# Reading the interface between a minibinder and a bacterial regulator

The starting design is a 94-residue minibinder, modelled against a transcriptional regulator from Piscirickettsiaceae.

Target sequence: MTIPTCSEKMLQVIASTGLERRIKRILSETGVSGYTLFDVRGDGETGFHSSEIEGDGNVMFMIILPESKIEPVFEKLEVFEKQGHHLMVFASDVSVMTRSKFA

Starting design: HRRAGARVLIRVRLTLRDGDEEWEVEAELLDDGEIEVYMRSDEEEVLFIMPPSALAPLVALFAPEADPEEAVERALAMLARGLLRQYVAWRRRS

Structure prediction before any mutation:
């Protein structure tokens, strides 16, 4: 079985580590449960930490979702951003093609 | 698989594990700016095609600390890891 070309959206949300729990809540409220979370602290594999107040690193959520779910997520993130929280939110198109190797 | 005529500007090859599955992954920035991530296991192949906007946020995360080529390579690697996790999760739900 092969999945033909499938068009999806990829949402990337970048924020300070302190906002991780709040962003997870927004994603849960919009029915998004499938995301990948990265710590982006600059040290990569060492896990090095700075002793800074807020902004001691960033997290990035990477989410592939159907276009119909983009607007609900964007709406809640915009409200959250207007409350004074700094977010970087990006959306892009993704085409996915799969093949079974049993042919 | 790949679009005819496009040239690869930067390529990252990874071997990644997800559970008991081993995936060979090749993430590429093409000269037209498109991003291709090809993932292969013993059972299947997956190709993701994305515009440059999919990579730019990741490049920005690494740019302050790395030269431009390294920033793109790290961004491609991060993108590849994220895509594999998303694909496997999607497959499980299907």
């Amino acid at each position: 079985m092969t999945i033909p070309t499938c068009s999806e959206k990829m949402l990337q949300v970048i924020a300070s580590t302190g906002l991780e729990r709040r962003i997870k809540r927004i994603l849960s409220e919009t029915g998004v449960s499938g995301y990948t979370l990265f710590d982006v602290r600059g040290d990569g594999e060492t896990g090095f930490h700075s002793s800074e107040i807020e902004g001691d690193g960033n997290v990035m959520f990477m989410i592939i979702l159907p276009e119909s779910k983009i607007e609900p997520v964007f709406e809640k993130l915009e409200v959250f951003e207007k409350q004074g929280h700094h977010l970087m939110v990006f959306a892009s198109d993704v085409s996915v093609m799969t093949r079974s190797k049993f042919a | 698989h790949r679009r005819a005529g496009a040239r690869v500007l930067i390529r990252v090859r990874l071997t990644l594990r997800d559970g008991d599955e081993e995936w060979e992954v090749e993430a590429e920035l093409l000269d037209d700016g498109e991003i291709e991530v090809y993932m292969r296991s013993d059972e299947e192949e997956v190709l993701f095609i994305m515009p440059p906007s999919a990579l730019a946020p990741l490049v920005a995360l690494f740019a302050p600390e790395a030269d431009p080529e390294e920033a793109v390579e790290r961004a491609l690697a991060m993108l590849a890891r994220g895509l594999l996790r998303q694909y496997v999760a999607w497959r499980r739900r299907s």

The binder lays its strand 4 alongside a target strand, with Glu45, Leu47 and Ile49 making backbone hydrogen bonds to the target's Arg99, Met97 and Ser95. Its helices 1 and 2 cover a largely hydrophobic face that includes target Met10, Phe38, Met60 and Met62.

All structures and binding changes here come from computation, with no experiment behind them. Each mutant is built on the working design, the best so far, and compared with it. Mutations are always in the binder.

## The loops and nearby positions

Mutant 1 combines E44D and E65A. Glu44, on strand 4, grazes target Arg99 and Lys101, while Glu65, in a loop, has no lasting contact. Is predicted binding lost?

Result: No, it is gained, and this becomes the working design. Asp44 only brushes target Thr98, but the binder's Glu45 and Tyr87 gain hydrogen bonds to that residue. Nearby, Arg40 no longer sits close to the like-charged target Lys101, though backbone hydrogen bonds there also go. Less repulsion may help, but neither mutation can be credited alone.

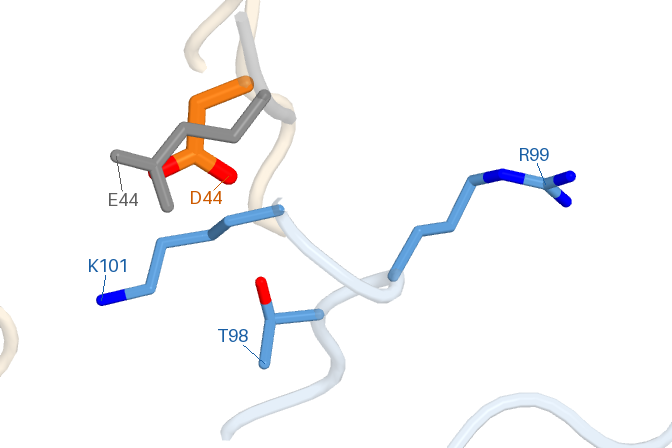
E44D near target Thr98, Arg99 and Lys101, with the old side chain gray, the new one orange and the target's residues blue. In every panel, a dashed line is a polar contact in that particular model; the discussion ignores those that don't recur across predictions.

Mutant 2 makes R74V and G82T in helix 2. Arg74 skims target Gly44, and the backbone of Gly82 hydrogen-bonds to target Thr36. Would this be a step backward in the model?

Result: Yes, predicted binding worsens greatly. Val74 makes no regular contact, and Thr82 presses against target Thr36, Phe38 and Met62 without the backbone bond. A side chain here may crowd a spot where the helix needs to lie close.

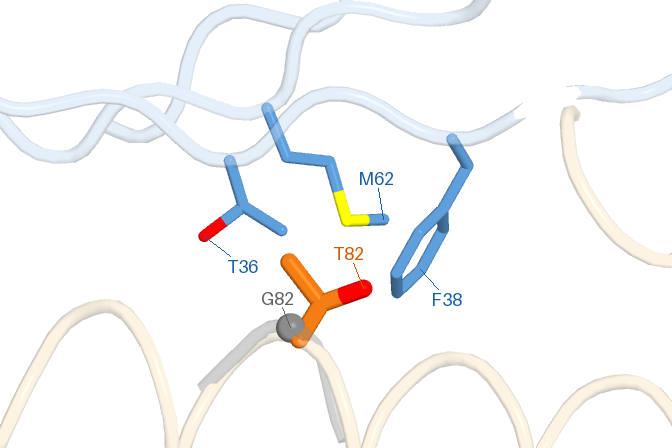
G82T beside target Thr36, Phe38 and Met62.

Mutant 3 carries P64G and L84F. The loop residue Pro64 lightly touches target Gly47, and Leu84 in helix 2 has no persistent contact. Does this mutant enhance predicted binding?

Result: Yes, it does, and both mutations join the working design. Neither new residue holds on to the target. Elsewhere, Glu45 gains a salt bridge with target Arg99, while Arg85 and Gln86 lose contacts with target Thr36. The benefit may be indirect, and the contacts do not reveal its source.

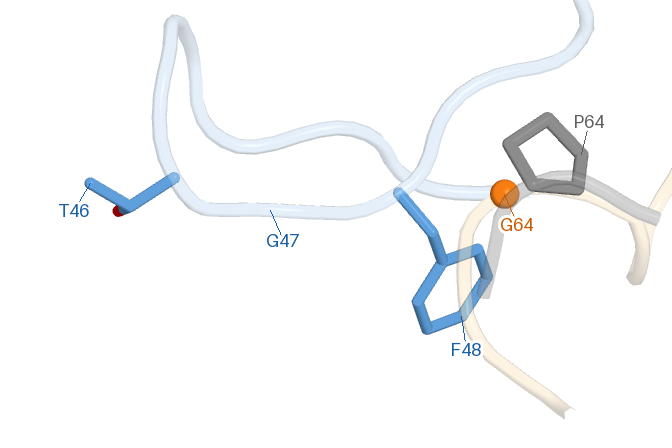
P64G near target Thr46, Gly47 and Phe48.

## Helix 2 and the paired strand

Mutant 4 introduces L47E and Q86E. Leu47 pairs with and rests against target Met97. Gln86 lies against target Tyr35 and Ile64 and hydrogen-bonds to the backbone of target Met62 and Ile64. Does the model lose binding?

Result: Yes, it declines sharply, so the mutant is dropped. Glu47 keeps the Met97 contacts, but Glu86 moves its hydrogen bonds to target Tyr35 and Thr36. Glutamate cannot donate to backbone carbonyls as glutamine can, and charge beside hydrophobic residues may be costly at either position.

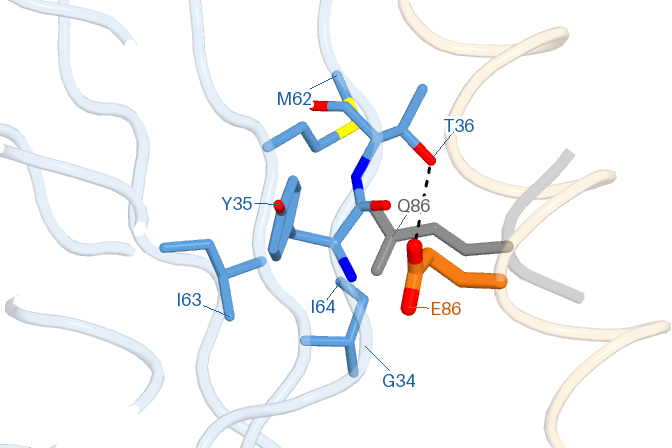
Q86E among target Gly34, Tyr35, Thr36, Met62, Ile63 and Ile64.

Mutant 5 has M78F and R85K. Met78 leans on target Phe38, and Arg85 just reaches target Thr36. Would these mutations set the binder back?

Result: Yes, predicted binding worsens. Phe78 extends to target Met60 and Met62, and Lys85 settles against Thr36, but Glu45 loses its backbone bond and salt bridge with target Arg99. The rigid ring may shift how the binder sits, trading strand contacts for helix contacts.

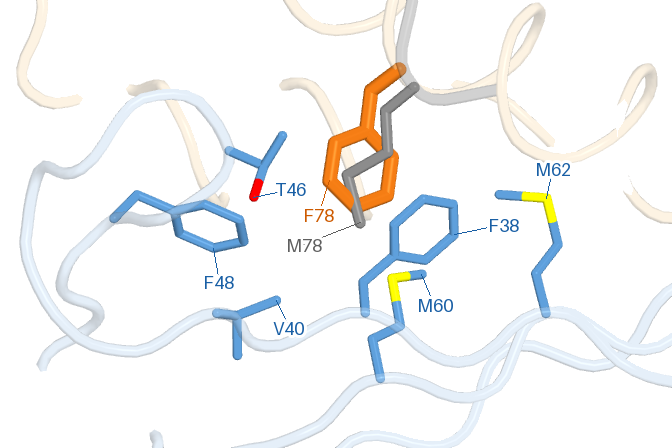
M78F with target Phe38, Val40, Thr46, Phe48, Met60 and Met62.

Mutant 6 places L47Y and I49T on strand 4, where Leu47 and Ile49 both nestle against target Met97. Does the pair improve computed binding?

Result: No, it reduces it heavily. The backbone pairing survives and Tyr47 still meets Met97, but Thr49 does not. The smaller, more polar threonine probably leaves the methionine less well covered, though tyrosine may share the blame.

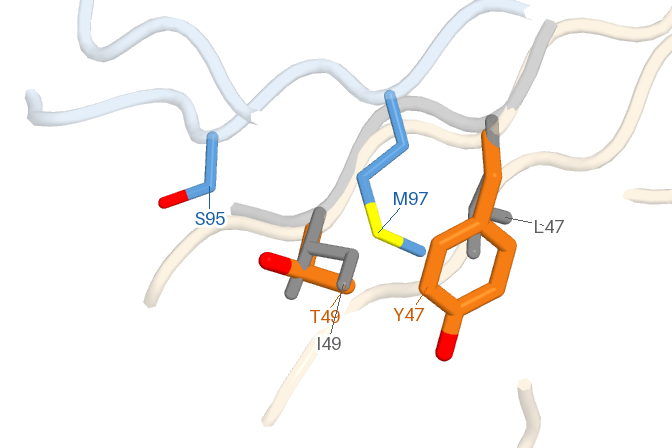
L47Y and I49T opposite target Ser95 and Met97.

Mutant 7 joins S53A to M78I. Ser53, in helix 1, brushes target Gln12, Ala91 and Ser92, while Met78 sits against target Phe38. Is binding expected to fall?

Result: Yes, it declines. Ala53 only grazes Ser92. Ile78 keeps the Phe38 contact, but the binder's Leu58 comes away from target Met62. Branched isoleucine may fit this space less easily than flexible methionine.

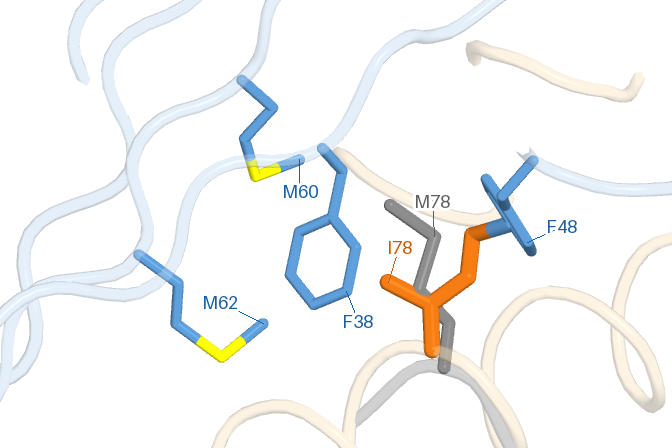
M78I near target Phe38, Phe48, Met60 and Met62.

Mutant 8 uses M50N and M78L. Met50 covers target Val94, and Met78 meets target Phe38. Is this a step backward for the binder?

Result: Yes, modelled binding is much worse. Asn50 hardly reaches Val94. Leu78 adds target Met60, yet Pro57, Leu58 and Gly82 each lose a contact with the target. Swapping a long hydrophobic side chain for a short polar one at position 50 plausibly adds to any cost at 78.

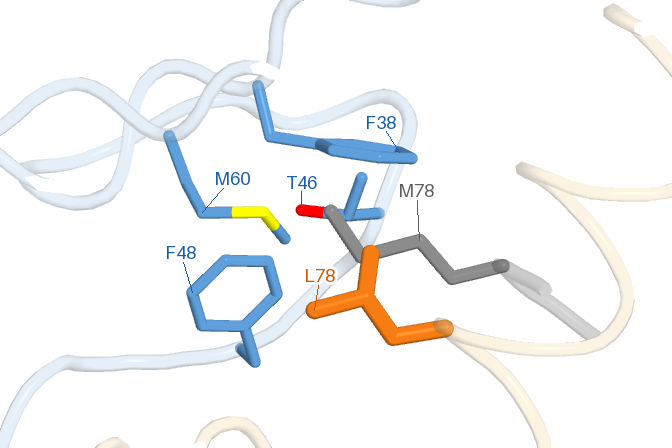
M78L with target Phe38, Thr46, Phe48 and Met60.

## Helix 1 and the flanking contacts

Mutant 9 pairs L47F with L61R. Leu47 lies against target Met97, and Leu61 in helix 1 against target Val40. Does this strengthen predicted binding?

Result: No, it weakens it greatly. Phe47 retains the Met97 contacts. Arg61 leaves Val40 for target Ile53, Glu54 and Met60, forming a salt bridge with Glu54. That charge pair may be poor compensation for leucine's hydrophobic fit.

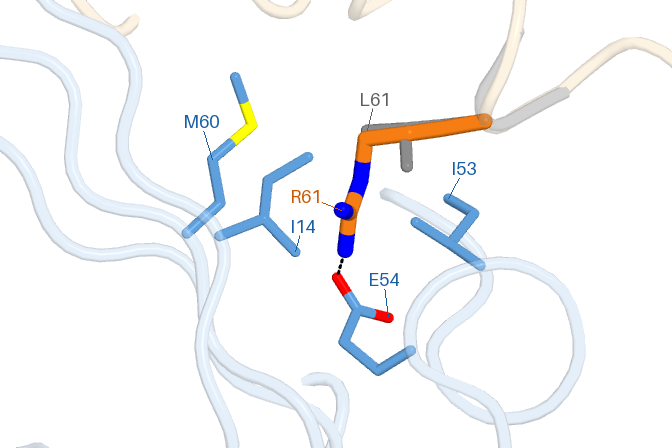
L61R with target Ile14, Ile53, Glu54 and Met60, the old binder overlaid on the new pose.

Mutant 10 brings in I49D and L58Q. Ile49 pairs with target Ser95 and touches target Met97, while Leu58 spans target Met60 and Met62. Is computed binding lost?

Result: Yes, it declines. Asp49 keeps the backbone bond but gives up Met97. Gln58 holds Met60 and hydrogen-bonds to target Gln12, but lets go of Met62. Both mutations put polar groups beside methionines, which likely prefer hydrocarbon neighbours.

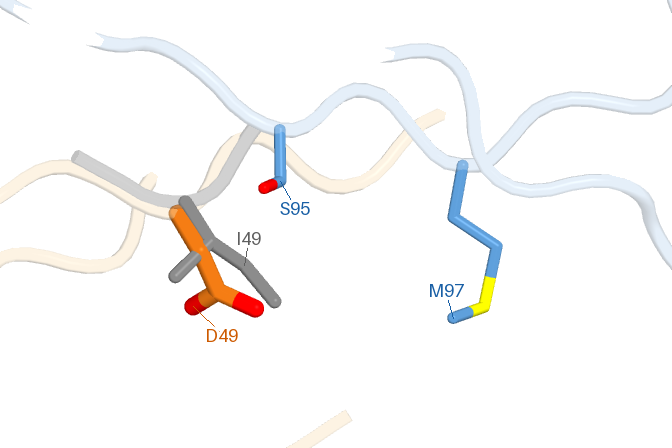
I49D opposite target Ser95 and Met97.

Mutant 11 contains L61V and G82K. Leu61 contacts target Val40, and Gly82 makes its backbone bond to target Thr36. Would the design slip backward?

Result: Yes, predicted binding worsens by a wide margin. Val61 still reaches Val40. Lys82 lies against target Phe38 and Met62 with the Thr36 bond gone, and Leu83 parts from target Ile64. As with threonine, crowding at position 82 is a likely cause, here compounded by charge.

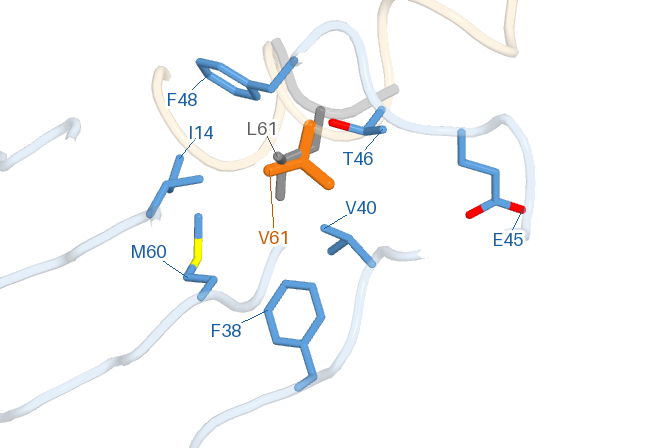
L61V among target Ile14, Phe38, Val40, Glu45, Thr46, Phe48 and Met60.

Mutant 12 combines L47F and R93S. Leu47 rests on target Met97, and Arg93, at the end of helix 2, skims target Ser33. Does the model show enhanced binding?

Result: No, binding is reduced. Phe47 keeps leucine's contacts and Ser93 makes none that last, so the contacts explain little. The drop is smaller than when L47F came with L61R, hinting that Arg61 carried a cost of its own.

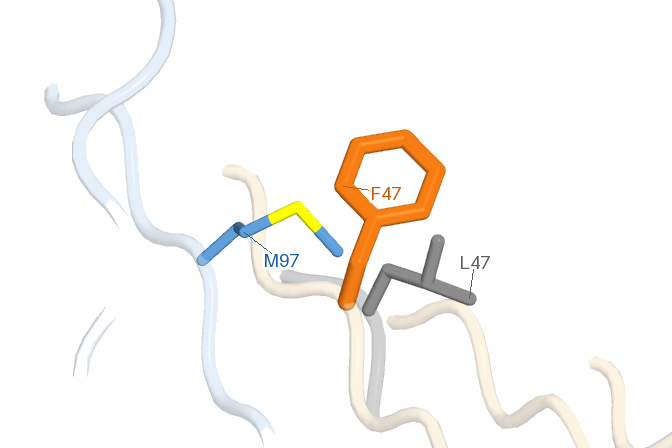
L47F beside target Met97.

## From strand 4 into the helices

Mutant 13 makes M50V and P51F. Met50 lies against target Val94, and Pro51 against target Asp93. Does predicted binding suffer?

Result: Yes, it falls steeply. Both contacts persist, and Phe51 even adds a backbone hydrogen bond with Asp93, so the loss is not evident from the contacts. Valine may fill methionine's space poorly, or the turn into helix 1 may need proline's stiffness.

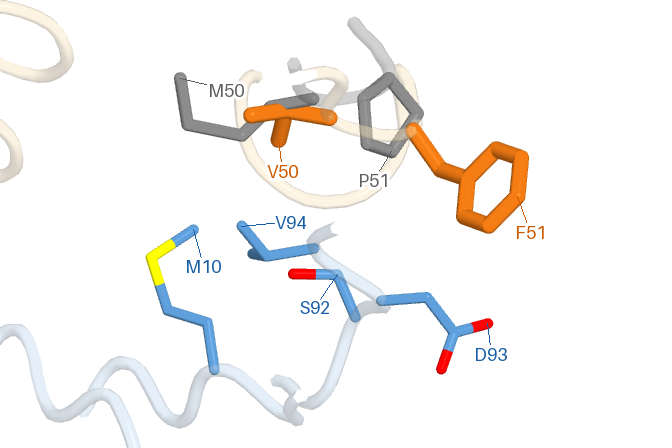
M50V and P51F near target Met10, Ser92, Asp93 and Val94.

Mutant 14 carries P57N and R93T. Pro57 sits against target Gln12 and Phe90, and Arg93 brushes target Ser33. Would this be a backward step?

Result: Yes, computed binding worsens. Asn57 hydrogen-bonds to Gln12 and keeps Phe90, while Thr93 has no stable contact. Leu58 and Leu61 lose target Met60 and Val40, respectively, suggesting that proline helps seat helix 1.

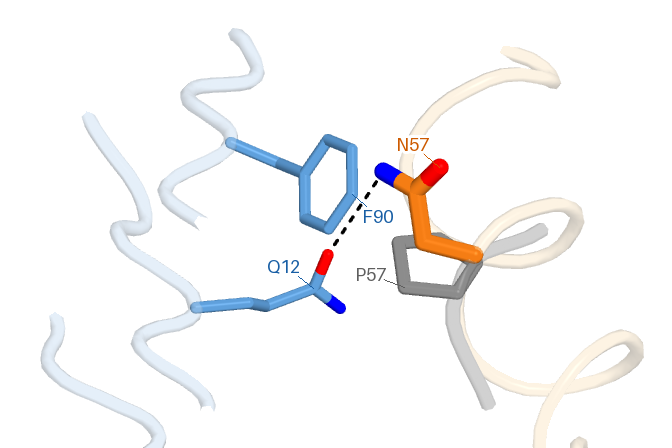
P57N beside target Gln12 and Phe90.

Mutant 15 has F48L and M50L. Phe48 covers target Val94 and Val96, and Met50 shares Val94. Is binding predicted to improve?

Result: No, it is much reduced. The leucines keep these partners, and Leu50 adds target Met10, so no missing contact accounts for the drop. Shape may matter as well as hydrophobicity, since leucine has neither the ring's breadth nor methionine's reach.

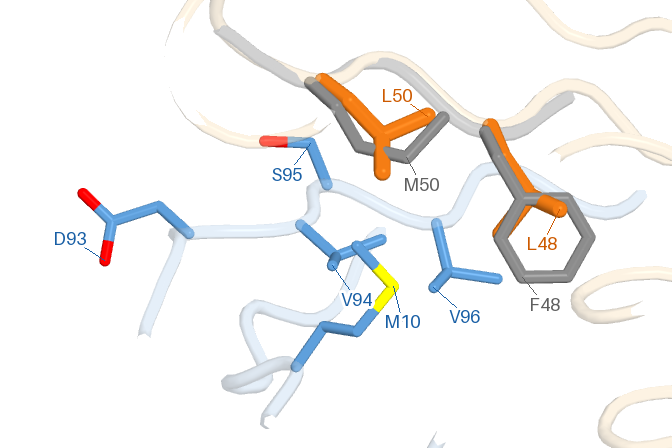
F48L and M50L with target Met10 and Asp93 through Val96.

Mutant 16 introduces I49G and G82Y. Ile49 pairs with target Ser95 and touches target Met97, and Gly82 hydrogen-bonds to target Thr36. Is modelled binding lost?

Result: Yes, it declines severely. Gly49 stays paired but loses Met97. Tyr82 pushes in among target Met10, Tyr35, Thr36 and Met62 through Ile64, with new hydrogen bonds to the backbone. Meanwhile Phe48 loses target Val94, Leu79 loses target Met62, and the Glu45 salt bridge goes. The ring may wedge the surfaces apart, while glycine may loosen the strand.

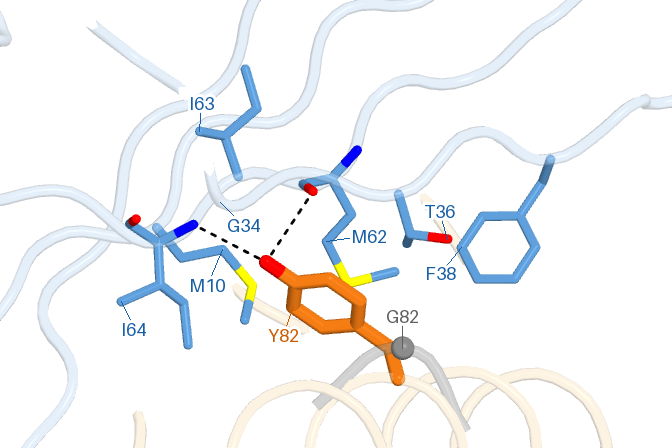
G82Y among target Met10, Gly34, Thr36, Phe38, Met62, Ile63 and Ile64.

Mutant 17 pairs S53A with A65T. Ser53 grazes target Gln12, Ala91 and Ser92, and Ala65 has no regular contact. Would this set the binder back?

Result: No, the prediction is more like standing still, and the working design stays. Ala53 brushes Gln12 and Ser92, and Thr65 remains unengaged. Both positions seem tolerant, which points to M78I as the likelier problem in mutant 7.

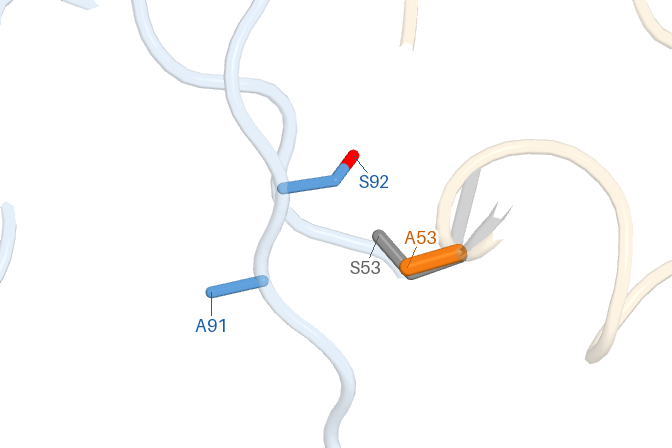
S53A near target Ala91 and Ser92.

## What this target wants

The best design is mutant 3, carrying E44D, P64G, E65A and L84F. Its modelled interface is confident, and its predicted binding is far better than the starting design's.

Final design: HRRAGARVLIRVRLTLRDGDEEWEVEAELLDDGEIEVYMRSDEDEVLFIMPPSALAPLVALFAGAADPEEAVERALAMLARGLFRQYVAWRRRS

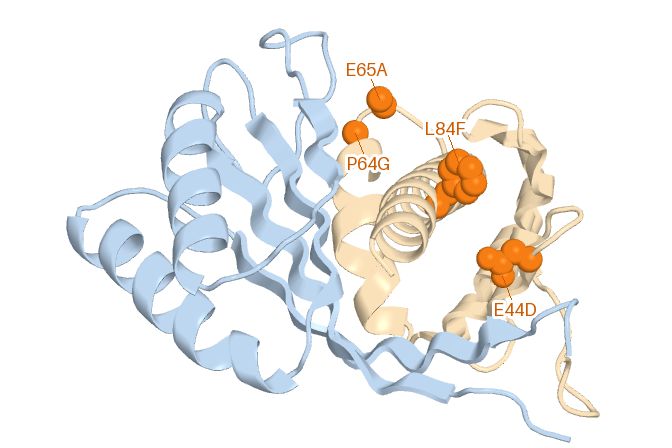
The final complex, with the target pale blue, the binder pale orange and side chains that differ from the start as orange spheres.

The predictions favor keeping the central contacts and varying the margins, where the gains arose. Because mutations came in pairs, each single-position preference is an inference.

On the binder's strand 4, they favor backbone pairing through positions 45, 47 and 49, with Glu45 facing target Arg99. Leu47 and Ile49 suit target Met97, Phe48 and Met50 suit the target's valines, and Pro51 follows at the turn.

In helix 1, they favor nonpolar Pro57, Leu58 and Leu61 against target Phe90, Met60, Met62 and Val40. In helix 2, they favor flexible Met78 beside target Phe38, no side chain at position 82, and the neutral amide of Gln86 against the target backbone.

They weigh against polar or charged groups at the hydrophobic contacts, bulk at position 82, and even conservative swaps at positions 50 and 78. An added hydrogen bond or salt bridge often accompanies weaker predicted binding, so the fit of the whole surface appears to matter more than any new contact.